Mutating a minibinder against bacterial 2-amino-4-hydroxy-6-hydroxymethyldihydropteridine pyrophosphokinase

The binder covered a surface centred on one target helix with an exposed phenylalanine, flanked by glutamates on one side and a short stretch of strand and loop on the other. The target was the bacterial folate-pathway enzyme 2-amino-4-hydroxy-6-hydroxymethyldihydropteridine pyrophosphokinase, and the binder had 65 residues, forming two helices joined by a loop.

Target sequence: MPQRVLISIGSNLTRRIRRCKDAIEKLGEEEGIEVVRCSSFYETSPWGRKGQPDFINAAAQLETELAPFELLGVLKNIEVELGREEGERWGPRVIDLDIILWEDKIIDNRELKIPHPQMHRRKFVLIPLCEIAPEWVHPVMGKTVKELLKECDDTEEVRKVSGHDT

Starting binder: MLTEEEIEEYRRIFREIAEALLEYLSEAFDGSEEDSELFEYLLLFLAKYRRAFRRLRRRARRRRR

Modelled complex:
Amino acid sequence: MPQRVLISIGSNLTRRIRRCKDAIEKLGEEEGIEVVRCSSFYETSPWGRKGQPDFINAAAQLETELAPFELLGVLKNIEVELGREEGERWGPRVIDLDIILWEDKIIDNRELKIPHPQMHRRKFVLIPLCEIAPEWVHPVMGKTVKELLKECDDTEEVRKVSGHDT
Amino acid sequence: MLTEEEIEEYRRIFREIAEALLEYLSEAFDGSEEDSELFEYLLLFLAKYRRAFRRLRRRARRRRR
Repeated sequence: MPQRVLISIGSNLTRRIRRCKDAIEKLGEEEGIEVVRCSSFYETSPWGRKGQPDFINAAAQLETELAPFELLGVLKNIEVELGREEGERWGPRVIDLDIILWEDKIIDNRELKIPHPQMHRRKFVLIPLCEIAPEWVHPVMGKTVKELLKECDDTEEVRKVSGHDT
Repeated sequence: MLTEEEIEEYRRIFREIAEALLEYLSEAFDGSEEDSELFEYLLLFLAKYRRAFRRLRRRARRRRR
């Protein structure tokens, strides 16, 4: 039976929306994964860090029959492929894909933590998630994504990108 | 040549073994940078083999037609 998973997508300023769209497309091409919905794109400015490029963030809901480490491997592979396609053989990753929530699962091992341990403290995660899954309950904190966003004291500026150009 | 059913059975068995192995290793490793790098290589290896099984299954399906 396919399971519902929420992921977070992030990319820096260079071709950032295109990279996020490419990641979503690659996810939809994977056997055993269906992309059910995606959030709008949001631009974020890292709080307190001057000279850092702004990020584009989004969220997606997947349905999948993959096991958790299988999905993690797919996400890592997409991150590698997108970095290589931009001609950066040795550079840092240009896109981040994180598993945030997986039904009501709680996984806590060294290499994989679900729910994502920082999701409740990051508006750049919560705002896109709230757009597509506001009523999803965090299985440890017992609060919905909407409630977590209301309680979040993160001061970073997050704003929706108009959907035409970048 | 393996049939589509045999390929799918091997894929399922591989998936079960790989998940169990990764889970065991995630608990057995010390969390050193070397262990984390090895774990990531294994994850990438698993992702590539998923695609290999898909290709094999597609070939077997085409022969059945």

All structures and outcomes here were computed, and none was confirmed by experiment. Each candidate was made from the current lead, meaning the best design up to that point. Residues are the binder's unless marked as the target's.

1. With D30G+L46F, the target was predicted to be held more tightly, and this became the current lead. In helix 2, L46 had rested against target E70, whereas F46 found no steady partner. Loop position 30 only grazed target R110 before and after. Nearby, S26 and E27 gained backbone hydrogen bonds to target R110, so glycine may have let the loop settle, although neither mutation was tested alone.

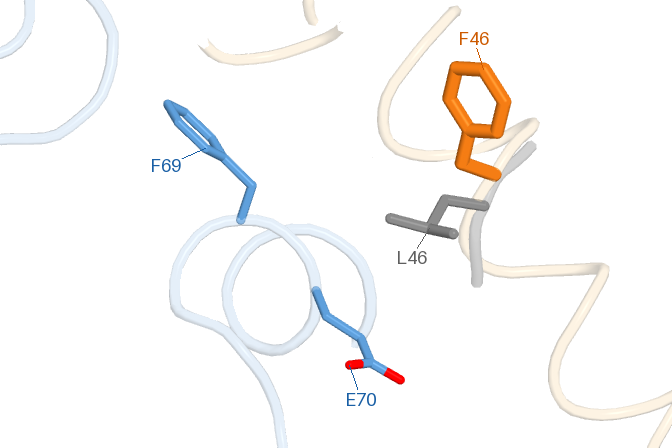
L46F beside target F69 and E70, with the old side chain gray, the new one orange and target residues blue. These views use one predicted model apiece and draw its polar contacts as dashes; the text follows the consensus of the predictions, so the two can differ.

2. S26Q+R51W was classed as sharply lowering predicted affinity and was dropped. S26, in helix 1, had hydrogen-bonded to target N109 and R110, and R51, in helix 2, had paired with target E81. The candidate could not be placed reliably, so crowding by the larger side chains was only a guess.

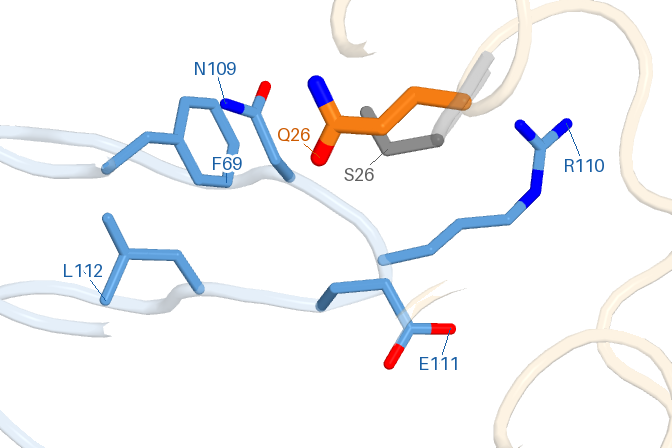
S26Q with target F69 and N109 through L112.

3. For R15E+E23Y, the computed verdict was impaired binding, and the lead stood. In helix 1, R15 had formed a salt bridge with target E70 and a hydrogen bond to the target E65 backbone. E15 instead put a like charge beside target E70, while Y23 loosened the contact with target F69. Either change could have contributed.

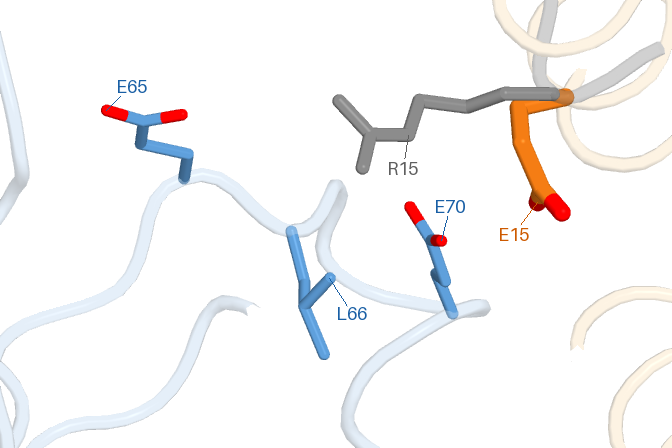
R15E near target E65, L66 and E70.

4. The call for A47V+R54I was that predicted binding went up, and both helix 2 mutations were kept. A47 had touched target G73, and the larger valine also reached target N77. I54 lay against target E31, which arginine had only brushed, and R50 added packing against target E30 and E70. A snugger fit along this helix was a plausible explanation.

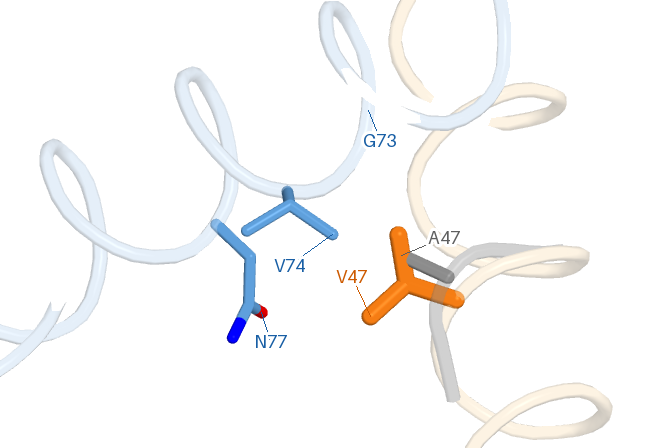
A47V facing target G73, V74 and N77.

5. With E23A+S36K+F45L, a tighter hold on the target was expected, and all three were carried forward. A23 settled against target F69, which glutamate had only skimmed in the lead, and S26 gained hydrogen bonds to the backbone of target R110 and E111. K36 gave up serine's hydrogen bond to target E111, and position 45 had no steady contact either way. The small alanine may have let helix 1 approach more closely.

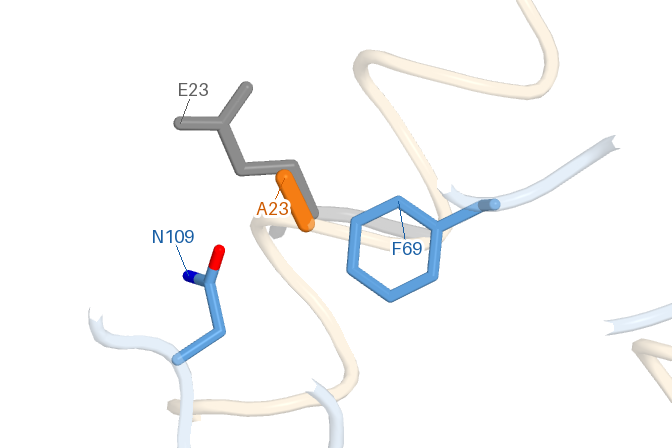
E23A beside target F69 and N109.

6. R11I+R15Q+I54Y came out as affinity-lowering in the prediction and was set aside. I11 lost a faint contact with target E70. Q15 hydrogen-bonded to target E65 and E70 without the salt bridge, and Y54 still leaned on target E31. Elsewhere, F46 came away from target F69 and E70, which it had reached by then, and V47 from target N77, suggesting a less well seated helix 2.

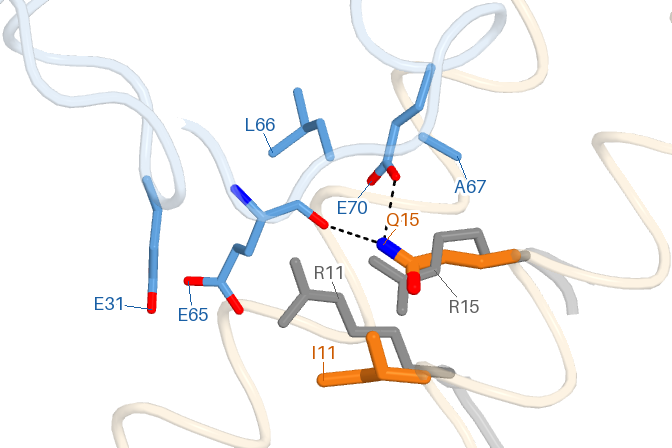
R15Q and R11I with target E65, A67 and E70.

7. For F29A+L44N, the modelled verdict was severe impairment, so neither was kept. The backbone of loop residue F29 had bonded to target R110, and L44 in helix 2 had lain across target K76 and N77. Neither replacement held a steady contact. Leucine probably suited the hydrocarbon stem of that lysine better than a short polar group did, though the loop mutation may have cost as much.

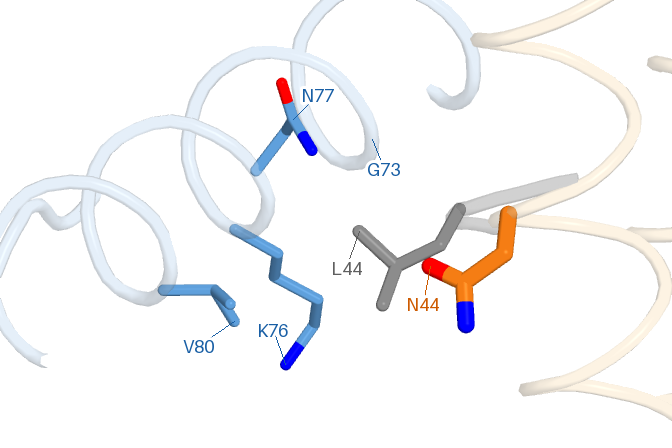
L44N opposite target G73, K76, N77 and V80.

8. The call for R15H+G31D+I54H put predicted binding far down, leaving the lead unchanged. H15 traded the salt bridge to target E70 for a hydrogen bond, H54 stayed on target E31, and D31 in the loop gained a salt bridge to target R110. However, S26 lost its bonds to the backbone of target R110 and E111. Replacing a flexible glycine may have disturbed that region.

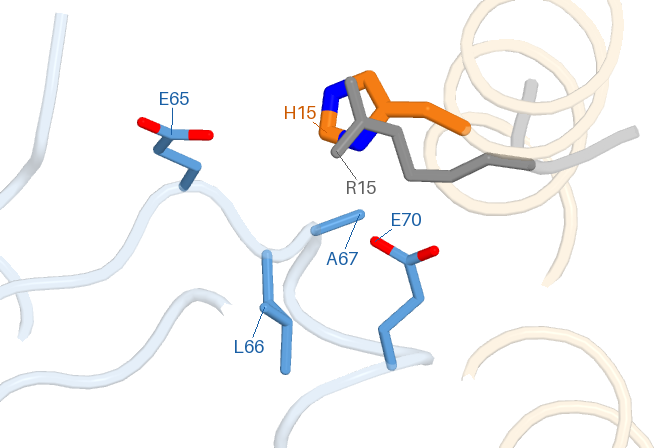
R15H near target E65, L66, A67 and E70.

9. With S26D+R58Y, the target was predicted to be held far more weakly, and the pair was rejected. S26 had bonded to the backbone of target R110 and E111, while R58, late in helix 2, had paired with target E31. No dependable pose emerged. Aspartate may have been repelled by target E111, and together with candidate 2 this hinted that position 26 preferred something small and neutral.

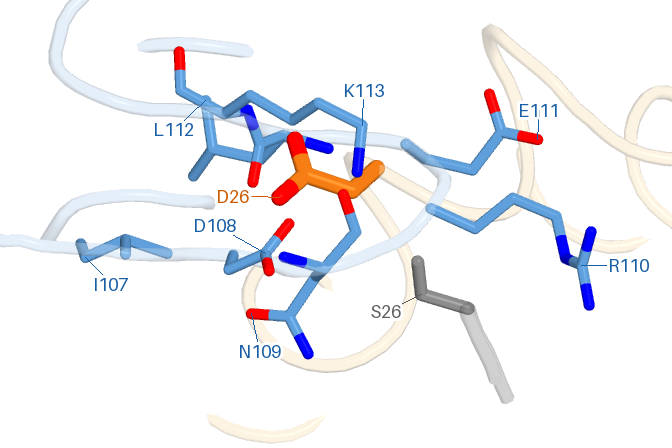
S26D laid onto the earlier design's pose, beside target I107 through K113.

10. R15T+Y49V was rated affinity-enhancing by the computation and became the current lead. T15 only brushed target A67 and E70, giving up arginine's salt bridge and its bond to the target backbone. Position 49 in helix 2 had no steady contact before or after. The contacts did not explain the gain, but losing that salt bridge could not by itself account for candidates 3, 6 and 8.

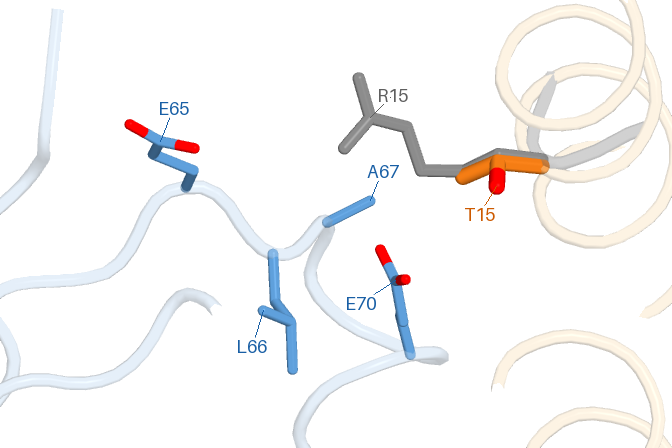
R15T near target E65, L66, A67 and E70.

11. For E19L+L22I, the predicted verdict was weaker binding, and the lead stayed. In helix 1, E19 had hydrogen-bonded to the backbone of target F69 and E70, near the start of the target helix, where exposed amide groups welcome a carboxylate. L19 kept some packing but could not make those bonds, a likely cost. I22 touched target F69 as leucine had.

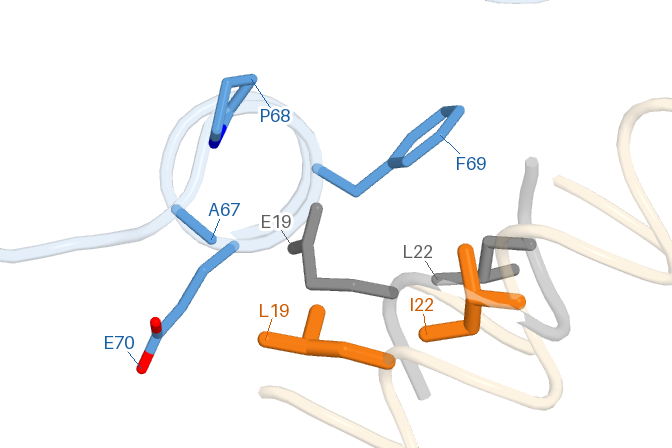
E19L and L22I against target A67 through E70.

12. The call for I7V+Y24E+E27D was that modelled binding stayed about flat, so these helix 1 mutations were not adopted. Positions 7 and 24 had no steady target contact in either form. D27 preserved glutamate's hydrogen bonds to target N109 and the target R110 backbone, suggesting that either acid could serve there.

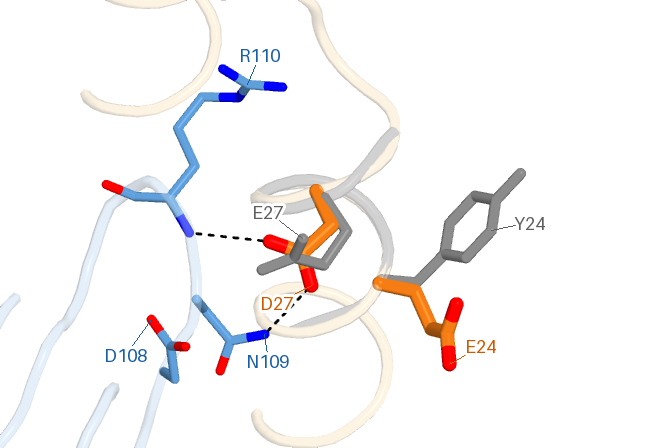
E27D and Y24E with target D108, N109 and R110.

13. With A23P+R50K, a much weaker hold was expected, and both were discarded. K50 kept the salt bridge to target E30 but lost arginine's bridge to target E70 and its contact with target L66. P23 still met target F69, yet S26 and F29 each lost hydrogen bonding to target R110. Proline may have distorted helix 1, and lysine may have been a poor substitute for arginine's broad charged tip.

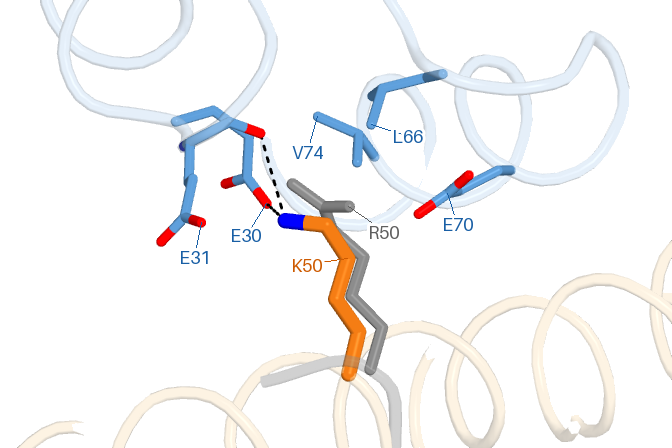
R50K among target E30, E31, L66, E70 and V74.

14. E27H+F39N was marked as strongly lowering computed affinity and went no further. H27 lost the bonds to target N109 and R110. In helix 2, F39 had touched target F69 and E111, whereas N39 hydrogen-bonded to that glutamate and left the ring. E19 also lost its bond to the target F69 backbone. The new polar contacts apparently did not make up for these losses.

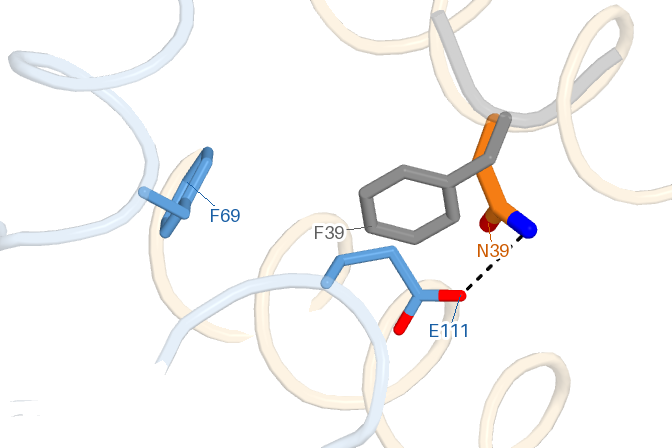
F39N beside target F69 and E111.

15. For F39K+R51S, the verdict was a large predicted impairment, and the lead was retained. The mutations removed the ring lying on target F69 and the arginine bridging target E30 and E81. There was no trustworthy pose to inspect, but the result agreed with candidate 14 in suggesting that aromatic packing at position 39 mattered.

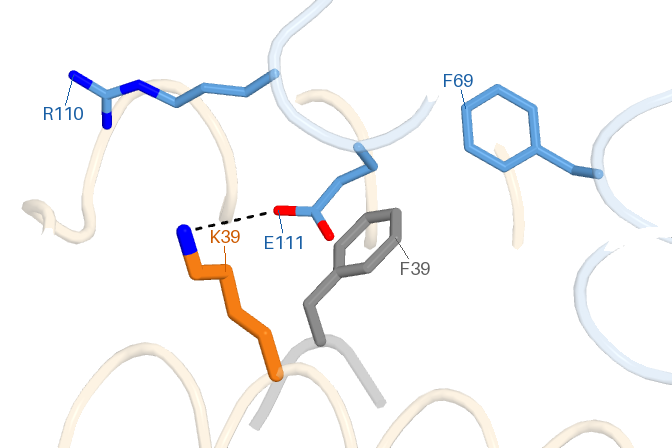
F39K with target F69, R110 and E111.

16. The call for L22I+L44T was that expected binding went down, so neither was taken up. I22 again stayed on target F69, but T44 lost leucine's contacts with target K76, N77 and V80. As in candidate 7, a shorter polar residue seemed unable to reach that patch. L22I had also appeared in candidate 11, so it could have shared the blame.

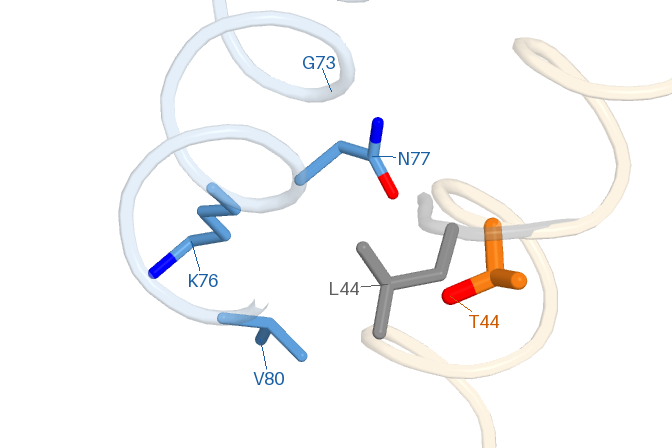
L44T opposite target G73, K76, N77 and V80.

17. With E19P+R50L, the modelled grip on the target was far weaker, and the lead did not change. E19 had capped the target helix, and R50 had linked target E30, E31 and E70. No reliable complex was obtained. Neither replacement could supply those polar bonds and proline may have bent helix 1, but the effects could not be separated.

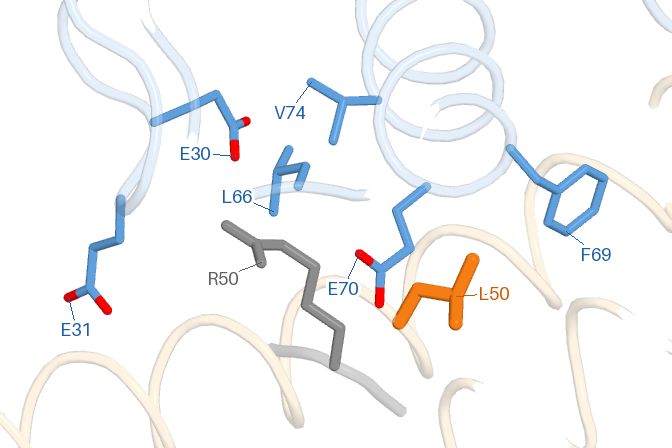
R50L among target E30, E31, L66 and E70.

18. K36G+R51N was predicted to be roughly affinity-preserving and was not adopted. Position 36 only grazed target E111 either way. N51 lost the salt bridges to target E30 and E81 at little apparent cost, which pointed to S26Q and F39K as the likelier causes in candidates 2 and 15.

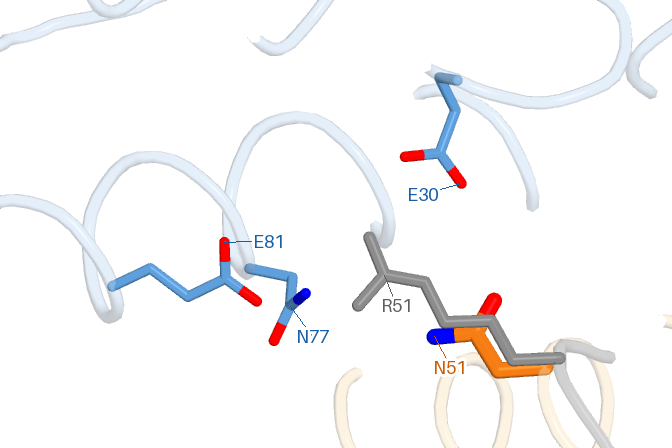
R51N near target E30, N77 and E81.

The best design overall was candidate 10, which carried R15T+E23A+D30G+S36K+F45L+L46F+A47V+Y49V+R54I. It was predicted to bind far better than the starting binder, with a confidently modelled interface.

Final binder: MLTEEEIEEYRRIFTEIAEALLAYLSEAFGGSEEDKELFEYLLLLFVKVRRAFIRLRRRARRRRR

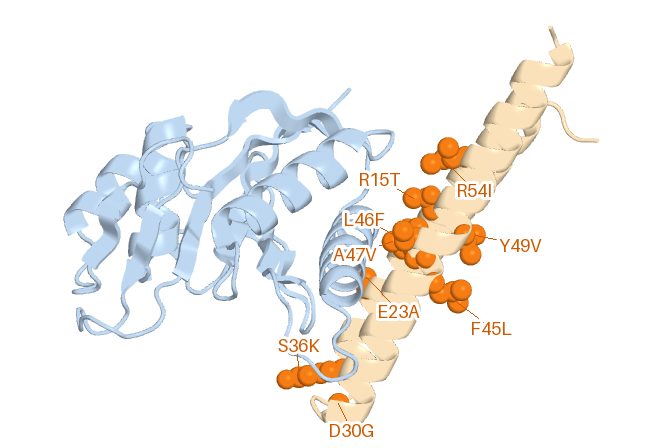
The final complex, with the target pale blue, the binder pale orange and side chains that differ from the start as orange spheres.

The predictions favored a nonpolar cover over target F69, built from L22, A23, F39, L43 and F46, with L44 and V47 continuing along the target helix. Around it they favored an acid at 19 for the start of that helix, a small serine at 26 and either acid at 27 for target N109 through E111, and arginine at 50 among the target glutamates. The best design also had glycines at loop positions 30 and 31, and isoleucine at 54 against target E31. The salt bridges from positions 15 and 51 appeared dispensable.

Because mutations always came in groups, each single-position preference remained an inference. On that footing, the predictions argued against polar residues at 39 or 44, a larger or charged residue at 26, proline in helix 1, and giving up E19, F29 or R50.